# Side-chain changes in a minibinder against a bacterial NodB homology domain protein

The target is a bacterial protein containing a NodB homology domain. The site combines loops rich in histidine and tyrosine with neighboring helices that carry tryptophans.

Target sequence: MGAWRALRELSVTFAGADVRVLCYHSVRSRARFAAHMDTVAEQGYTVISLPELTGWLSGAVPCPASAVLLTFDGGYGDQLENAAPVLDGLKFPATFFPTSGDLDDPGNPISRRDLTALVAAGHTIGCHTHTHPDLTTLSPEALECEVIGSKAALEDALGRAIDAFCYPYGVRNPAVVSAVRRAGFSVAFTIDLGGVDRRDDPYQLNRIAVLGEPSPAEFSSYLAGTRLVSGALLGWWKIRERRIG

Starting binder, a helical protein of 94 residues: MILKKLKEIYKLTKEAFNDSDDEDIKEILKLMLKRIRAAIKEFENGNTFPASEMQKEENDFQDKYDKYKDKYYDDEDMREFLNELKYAFFIIYS

All structures here are predicted, and the binding outcomes are computed from them rather than measured. Each candidate is built on the running best, initially the starting binder, and compared with it.

## 1. E84T and Y87K

Our read on E84T with Y87K, both in helix 4, is a large predicted loss in affinity. Binder Glu84 hydrogen-bonds to the target's Ser230–Ala232 stretch, whereas threonine only rests against target Leu7. Lysine at 87 forms salt bridges with target Glu9 and Glu218 but gives up the tyrosine's contacts with Ala209 and Gly231. The binder also shifts, suggesting that the new charge pairs cannot compensate for a disturbed fit.

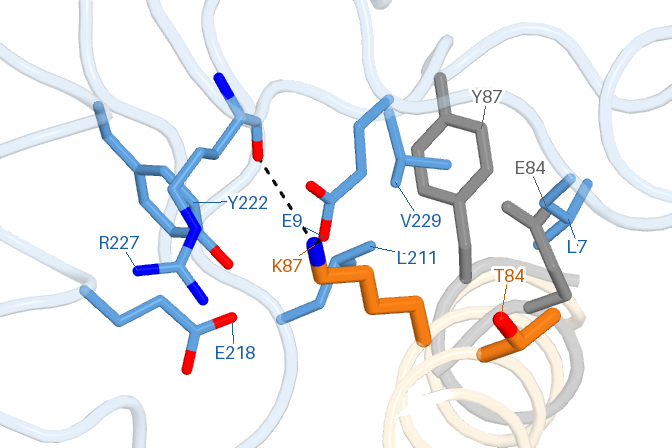
Y87K and E84T near target Leu7, Glu9 and Glu218, with old side chains gray, new ones orange and target residues blue. In every panel, a dashed line is a polar contact in that particular model; the description keeps to bonds found in a majority of the models.

## 2. Q55D and F81N

The binder bearing Q55D and F81N is predicted to fall far short of the running best. Originally, Gln55 in helix 3 lies against target Tyr76 and hydrogen-bonds to Asp78, while Phe81 in helix 4 contacts target Met1 and Trp4. No reliable pose emerges for the candidate. An acid beside Asp78 and the loss of an aromatic ring are both plausible causes.

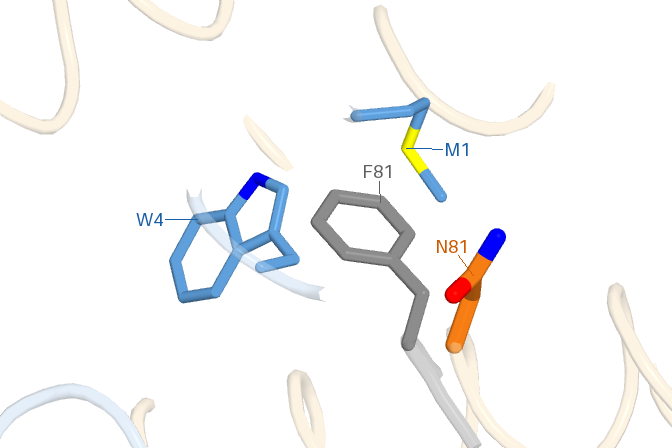
F81N overlaid on the earlier pose, beside target Met1 and Trp4.

## 3. E58Q, D63G and E84D

Together, E58Q, D63G and E84D likely disfavor complex formation. In helix 3, glutamine at 58 keeps the hydrogen bond to target Tyr76 but not that to His25. Glycine at 63 removes a salt bridge with target Arg28, and the shorter acid at 84 still bonds to target Ser230 but loses the backbone bonds. These polar losses may add up.

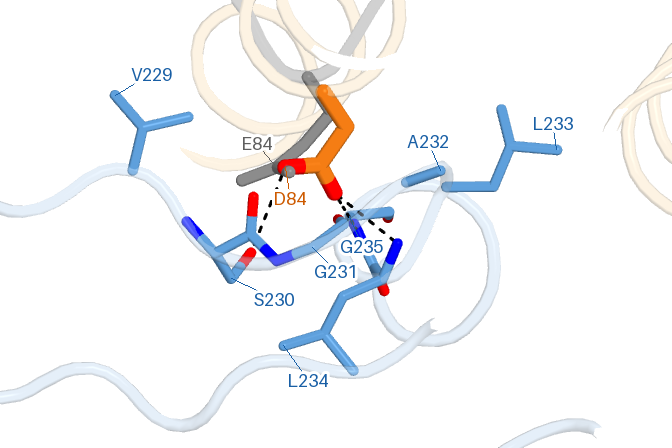
E84D beside target Ser230, Gly231, Ala232 and Leu233.

## 4. E8W, N83W, E84W and I92R

The predicted affinity conferred by E8W, N83W, E84W and I92R trails that of the running best. Tryptophan at 8, in helix 1, exchanges target Trp237 for Trp236, Arg240 and Ile244. Position 83, previously marginal, reaches target Leu211, Tyr222 and Val229, while 92 stays peripheral. Tryptophan at 84 trades the glutamate's hydrogen bonds for contact with target Leu7 and Leu233. Added bulk apparently does not ensure a better fit.

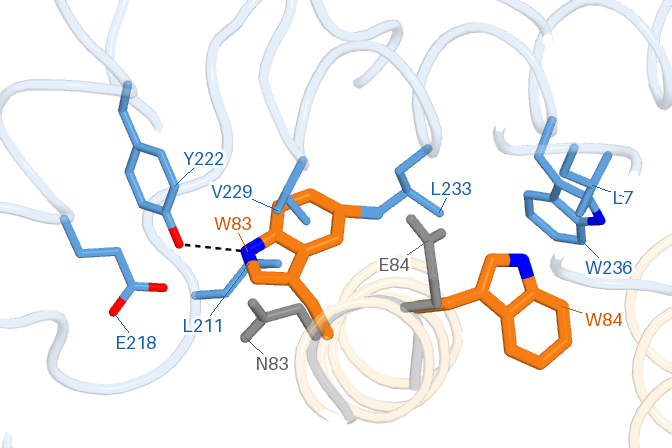
E84W and N83W among target Leu7, Leu211, Tyr222 and Leu233.

## 5. M1K and Q55P

In the model, M1K with Q55P lowers affinity sharply, and no dependable pose is found. Binder Met1 only grazes the target around Asp134. Proline cannot reproduce the hydrogen bond from binder Gln55 to target Asp78 and may distort helix 3, making it the likelier cause, although neither change is tested alone.

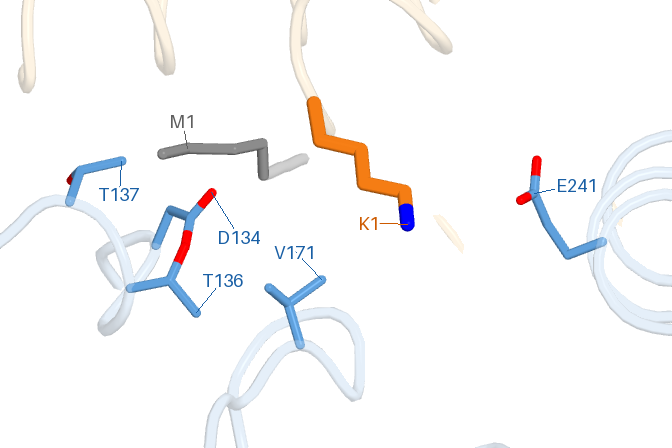
M1K overlaid on the earlier pose, near target Asp134, Thr136 and Val171.

## 6. F81W and E84N

For binding to the target, F81W with E84N is predicted to be neutral, and the pair is not retained. Tryptophan at 81 preserves contact with target Trp4 and exchanges Met1 for Leu7. Asparagine at 84 still hydrogen-bonds to the side chain and backbone of target Ser230. Both seem to preserve enough of the original chemistry, even though binder Asp77 loses its salt bridge with target Arg5.

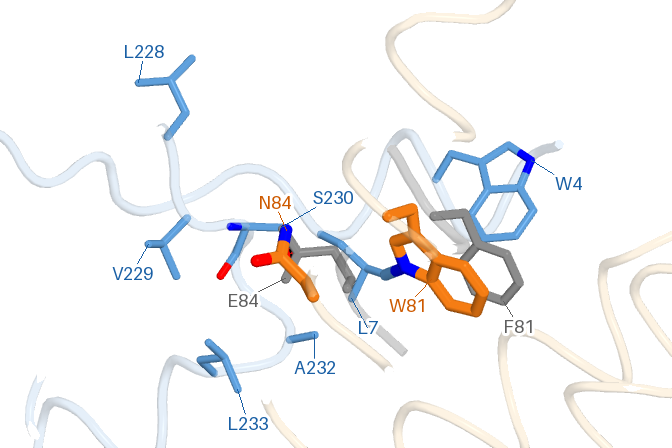
E84N and F81W beside target Trp4, Leu7 and Ser230.

## 7. M54T, I91M and S94I

M54T, I91M and S94I together probably bring a large loss in computed affinity. Threonine at 54, in helix 3, abandons the methionine's contact with target His132. Methionine at 91, in helix 4, keeps target Ile191 and adds Leu211. At the binder's C-terminus, isoleucine replaces backbone hydrogen bonds to target His128 and His132 with one to Tyr169. The pose moves, perhaps because the binder loses its hold on these histidines.

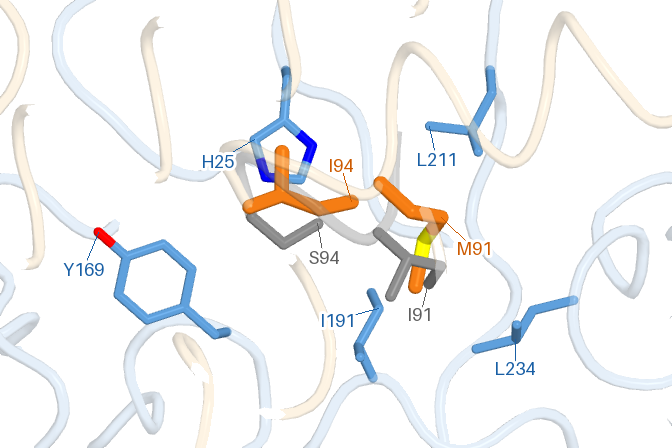
S94I and I91M near target His25, Tyr169, Ile191 and Leu211.

## 8. K5R, L12Q and E80K

The binder bearing K5R, L12Q and E80K is predicted to outperform the running best, and replaces it. In helix 1, position 5 moves from target Trp237 to Trp236, while glutamine at 12 trades Trp236 contact for hydrogen bonds to the backbone of target Ala3 and Trp4. In helix 4, position 80 loses its salt bridge with target Arg8, but the lysine bonds to the Leu7 backbone and lies against Glu9, where positive charge may suit. Because the binder repositions, the gain cannot be assigned to one change.

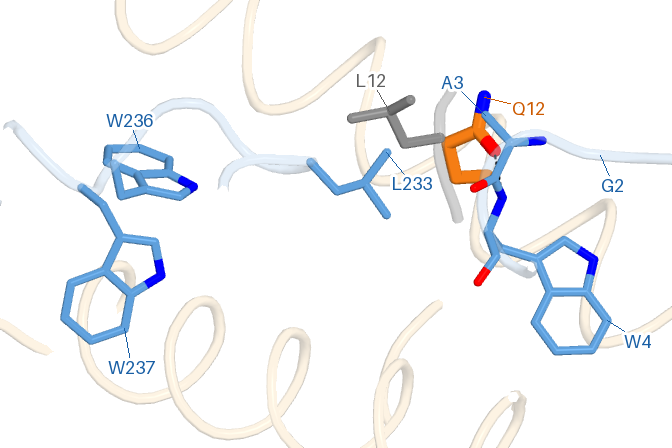
L12Q beside target Ala3, Trp4, Leu233 and Trp236.

## 9. I2V, E8L, F43H and I91M

I2V, E8L, F43H and I91M likely favor complex formation, and all are carried forward. Valine at 2 keeps target Tyr169 and Val171, drops Trp236 and gains a backbone hydrogen bond to Asp134. Position 8 has no consistent partner before or after, and histidine at 43, in helix 2, meets target Tyr169 as phenylalanine does. Methionine at 91 retains target Ile191 and exchanges Tyr169 and Trp236 for Trp237. Binder Arg5 now bonds to the Tyr169 backbone, so better seating on this loop may explain the gain. I91M also appears in candidate 7, showing that its companions or background matter.

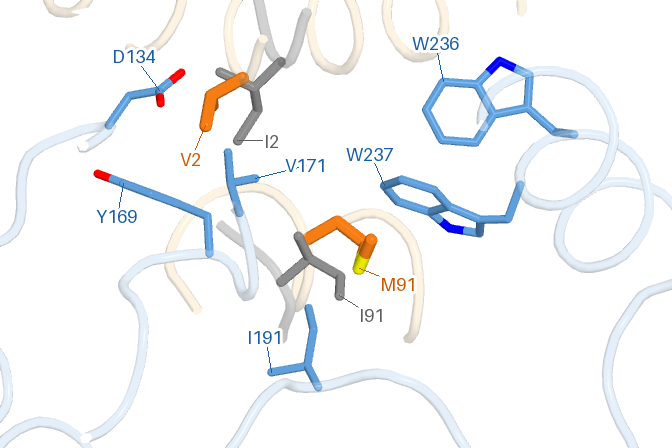
I2V and I91M near target Asp134, Tyr169, Ile191 and Trp237.

## 10. V2I, Q55N and K80Q

The expected affinity conferred by V2I, Q55N and K80Q roughly equals that of the running best, which stands. Isoleucine at 2 keeps the bond to target Asp134. Asparagine at 55 stays against target Tyr76, bonding to Ser26 and Asp78 instead of the Gly77 backbone. Position 80 leaves target Glu9 for Trp236. The pose shifts, but these exchanges apparently balance.

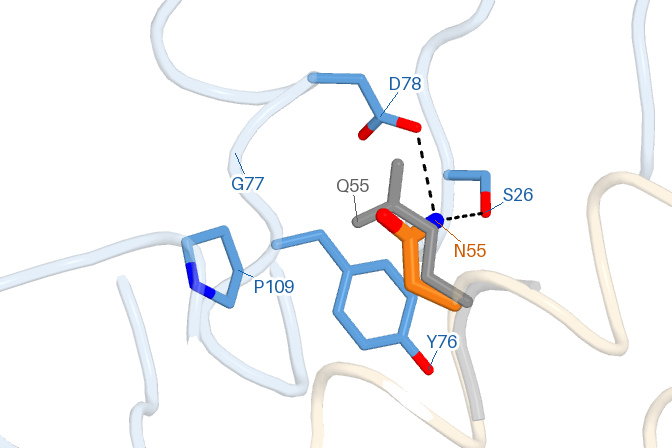
Q55N among target Ser26, Tyr76, Gly77 and Asp78.

## 11. L8F, A51G, E58D and K80G

L8F, A51G, E58D and K80G together lower predicted affinity markedly. Phenylalanine at 8 gains contact with target Gly2, but the glycines lose the backbone bond from 51 to target Asp102 and the contact from 80 to target Glu9. Aspartate at 58 scarcely reaches the glutamate's partners, target Ser26 and Tyr76. The binder shifts, and the glycines may also loosen helices 3 and 4.

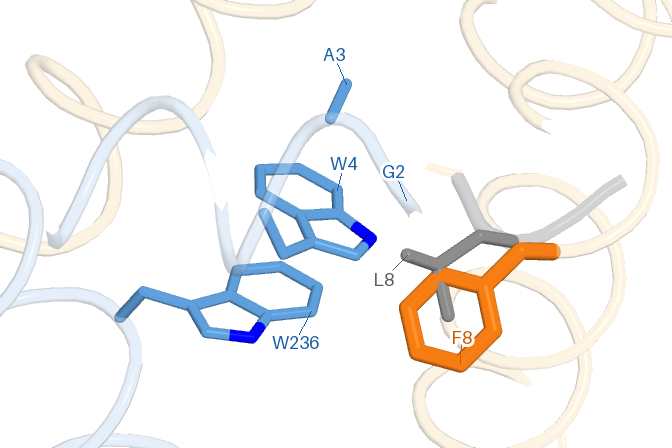
L8F near target Gly2, Ala3 and Trp4.

## 12. Q55L, E76K and Y87E

For predicted binding, the combination of Q55L, E76K and Y87E is neutral, and it is set aside. Leucine at 55 loses the bond to target Gly77 but rests on Tyr76 and Asp78. Lysine at 76, in helix 4, removes an acid near target Glu9 without finding a partner. Glutamate at 87 swaps contact with target Leu211 for a salt bridge with Arg227 and a hydrogen bond to Trp237. Gains and losses may cancel.

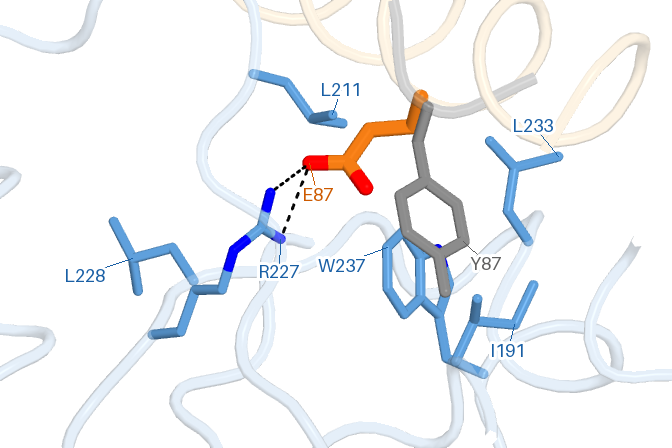
Y87E near target Leu211, Arg227 and Trp237.

## 13. Q55L and N83L

Our read on Q55L with N83L is a probable gain in modelled affinity, making this the new running best. Leucine at 55 again gives up the Gly77 bond while covering target Tyr76, which binder Ala51 now joins. Position 83 goes from no regular contact to brushing target Leu211 and Tyr222, and binder Lys69 gains a salt bridge with target Glu218. Nonpolar packing may help, but the leucines' own contacts explain little of the gain.

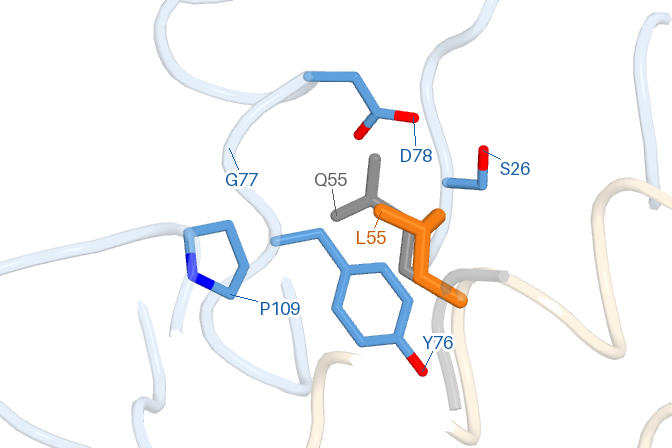
Q55L beside target Tyr76, Gly77 and Asp78.

## 14. L8R, M54H, N59V and M91V

The binder bearing L8R, M54H, N59V and M91V is predicted to underperform the running best by a wide margin. Binder Leu8 now lies against target Arg240, and arginine loses this contact, possibly through repulsion. Histidine at 54 leaves target Tyr76 and His132, and valine at 59 touches target Arg28 without the earlier backbone bond. Valine at 91 loses target Trp237 and hardly reaches Ile191. The pose shifts, consistent with weaker packing at several points.

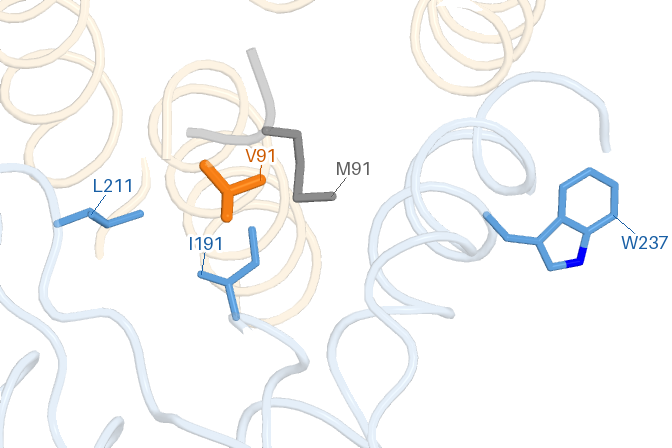
M91V near target Ile191, Leu211 and Trp237.

## 15. E15D, Q62M, K80R and F90Q

E15D, Q62M, K80R and F90Q likely disfavor complex formation strongly. Position 15 stays marginal near target Ala3, and arginine at 80 preserves the salt bridge that lysine now makes with target Glu9. Methionine at 62 keeps target Arg28 but loses Gly212. Binder Phe90, in helix 4, contacts target His25, Ile191, Ala209 and Leu211, whereas glutamine bonds to His25 but loses Ile191 and Ala209. Poorer filling of this largely nonpolar pocket is a plausible, though not isolated, cause.

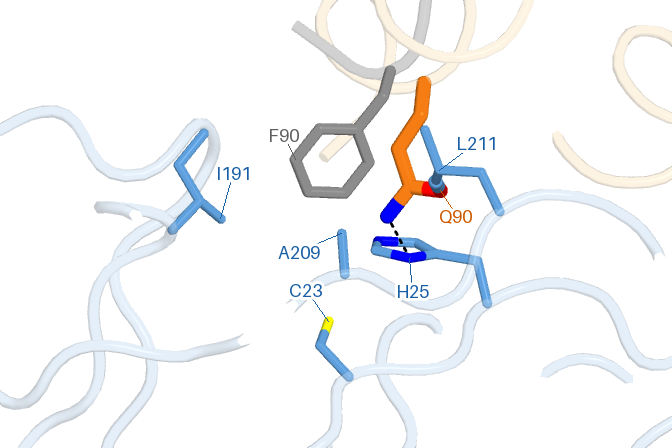
F90Q among target His25, Ile191, Ala209 and Leu211.

## What the target favors

Candidate 13 is the overall best, with a confidently modelled interface and far better predicted binding than the starting binder. It carries I2V, K5R, E8L, L12Q, F43H, Q55L, E80K, N83L and I91M.

Final sequence: MVLKRLKLIYKQTKEAFNDSDDEDIKEILKLMLKRIRAAIKEHENGNTFPASEMLKEENDFQDKYDKYKDKYYDDEDMRKFLLELKYAFFMIYS

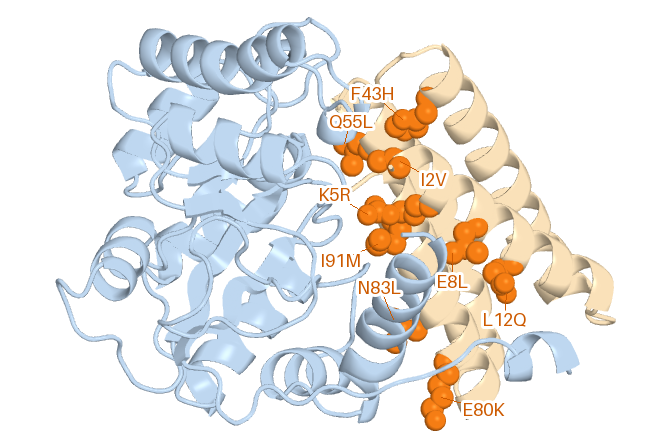
The final complex, with the target pale blue, the binder pale orange and side chains that differ from the start as orange spheres.

Because the changes come in groups, individual preferences are inferences. The predictions favor large nonpolar side chains on helix 4: binder Phe90 and Met91 around target Ile191, and an aromatic ring at 81 against target Trp4. On helix 3, they favor binder Met54 against target Tyr76 and His132, with leucine or a neutral amide at 55 beside Tyr76.

Around this packing, the favored design pairs binder Asp63, Lys69 and Lys80 with target Arg28, Glu218 and Glu9, respectively. Binder Val2 and Arg5 hold the target's Asp134 and Tyr169 loops, and the backbone of binder Ser94 bonds to target His132.

The predictions discourage combinations that put aspartate or proline at 55, introduce glycine into helices, add several tryptophans, or replace Met54, Phe90 or Met91 with smaller or polar side chains.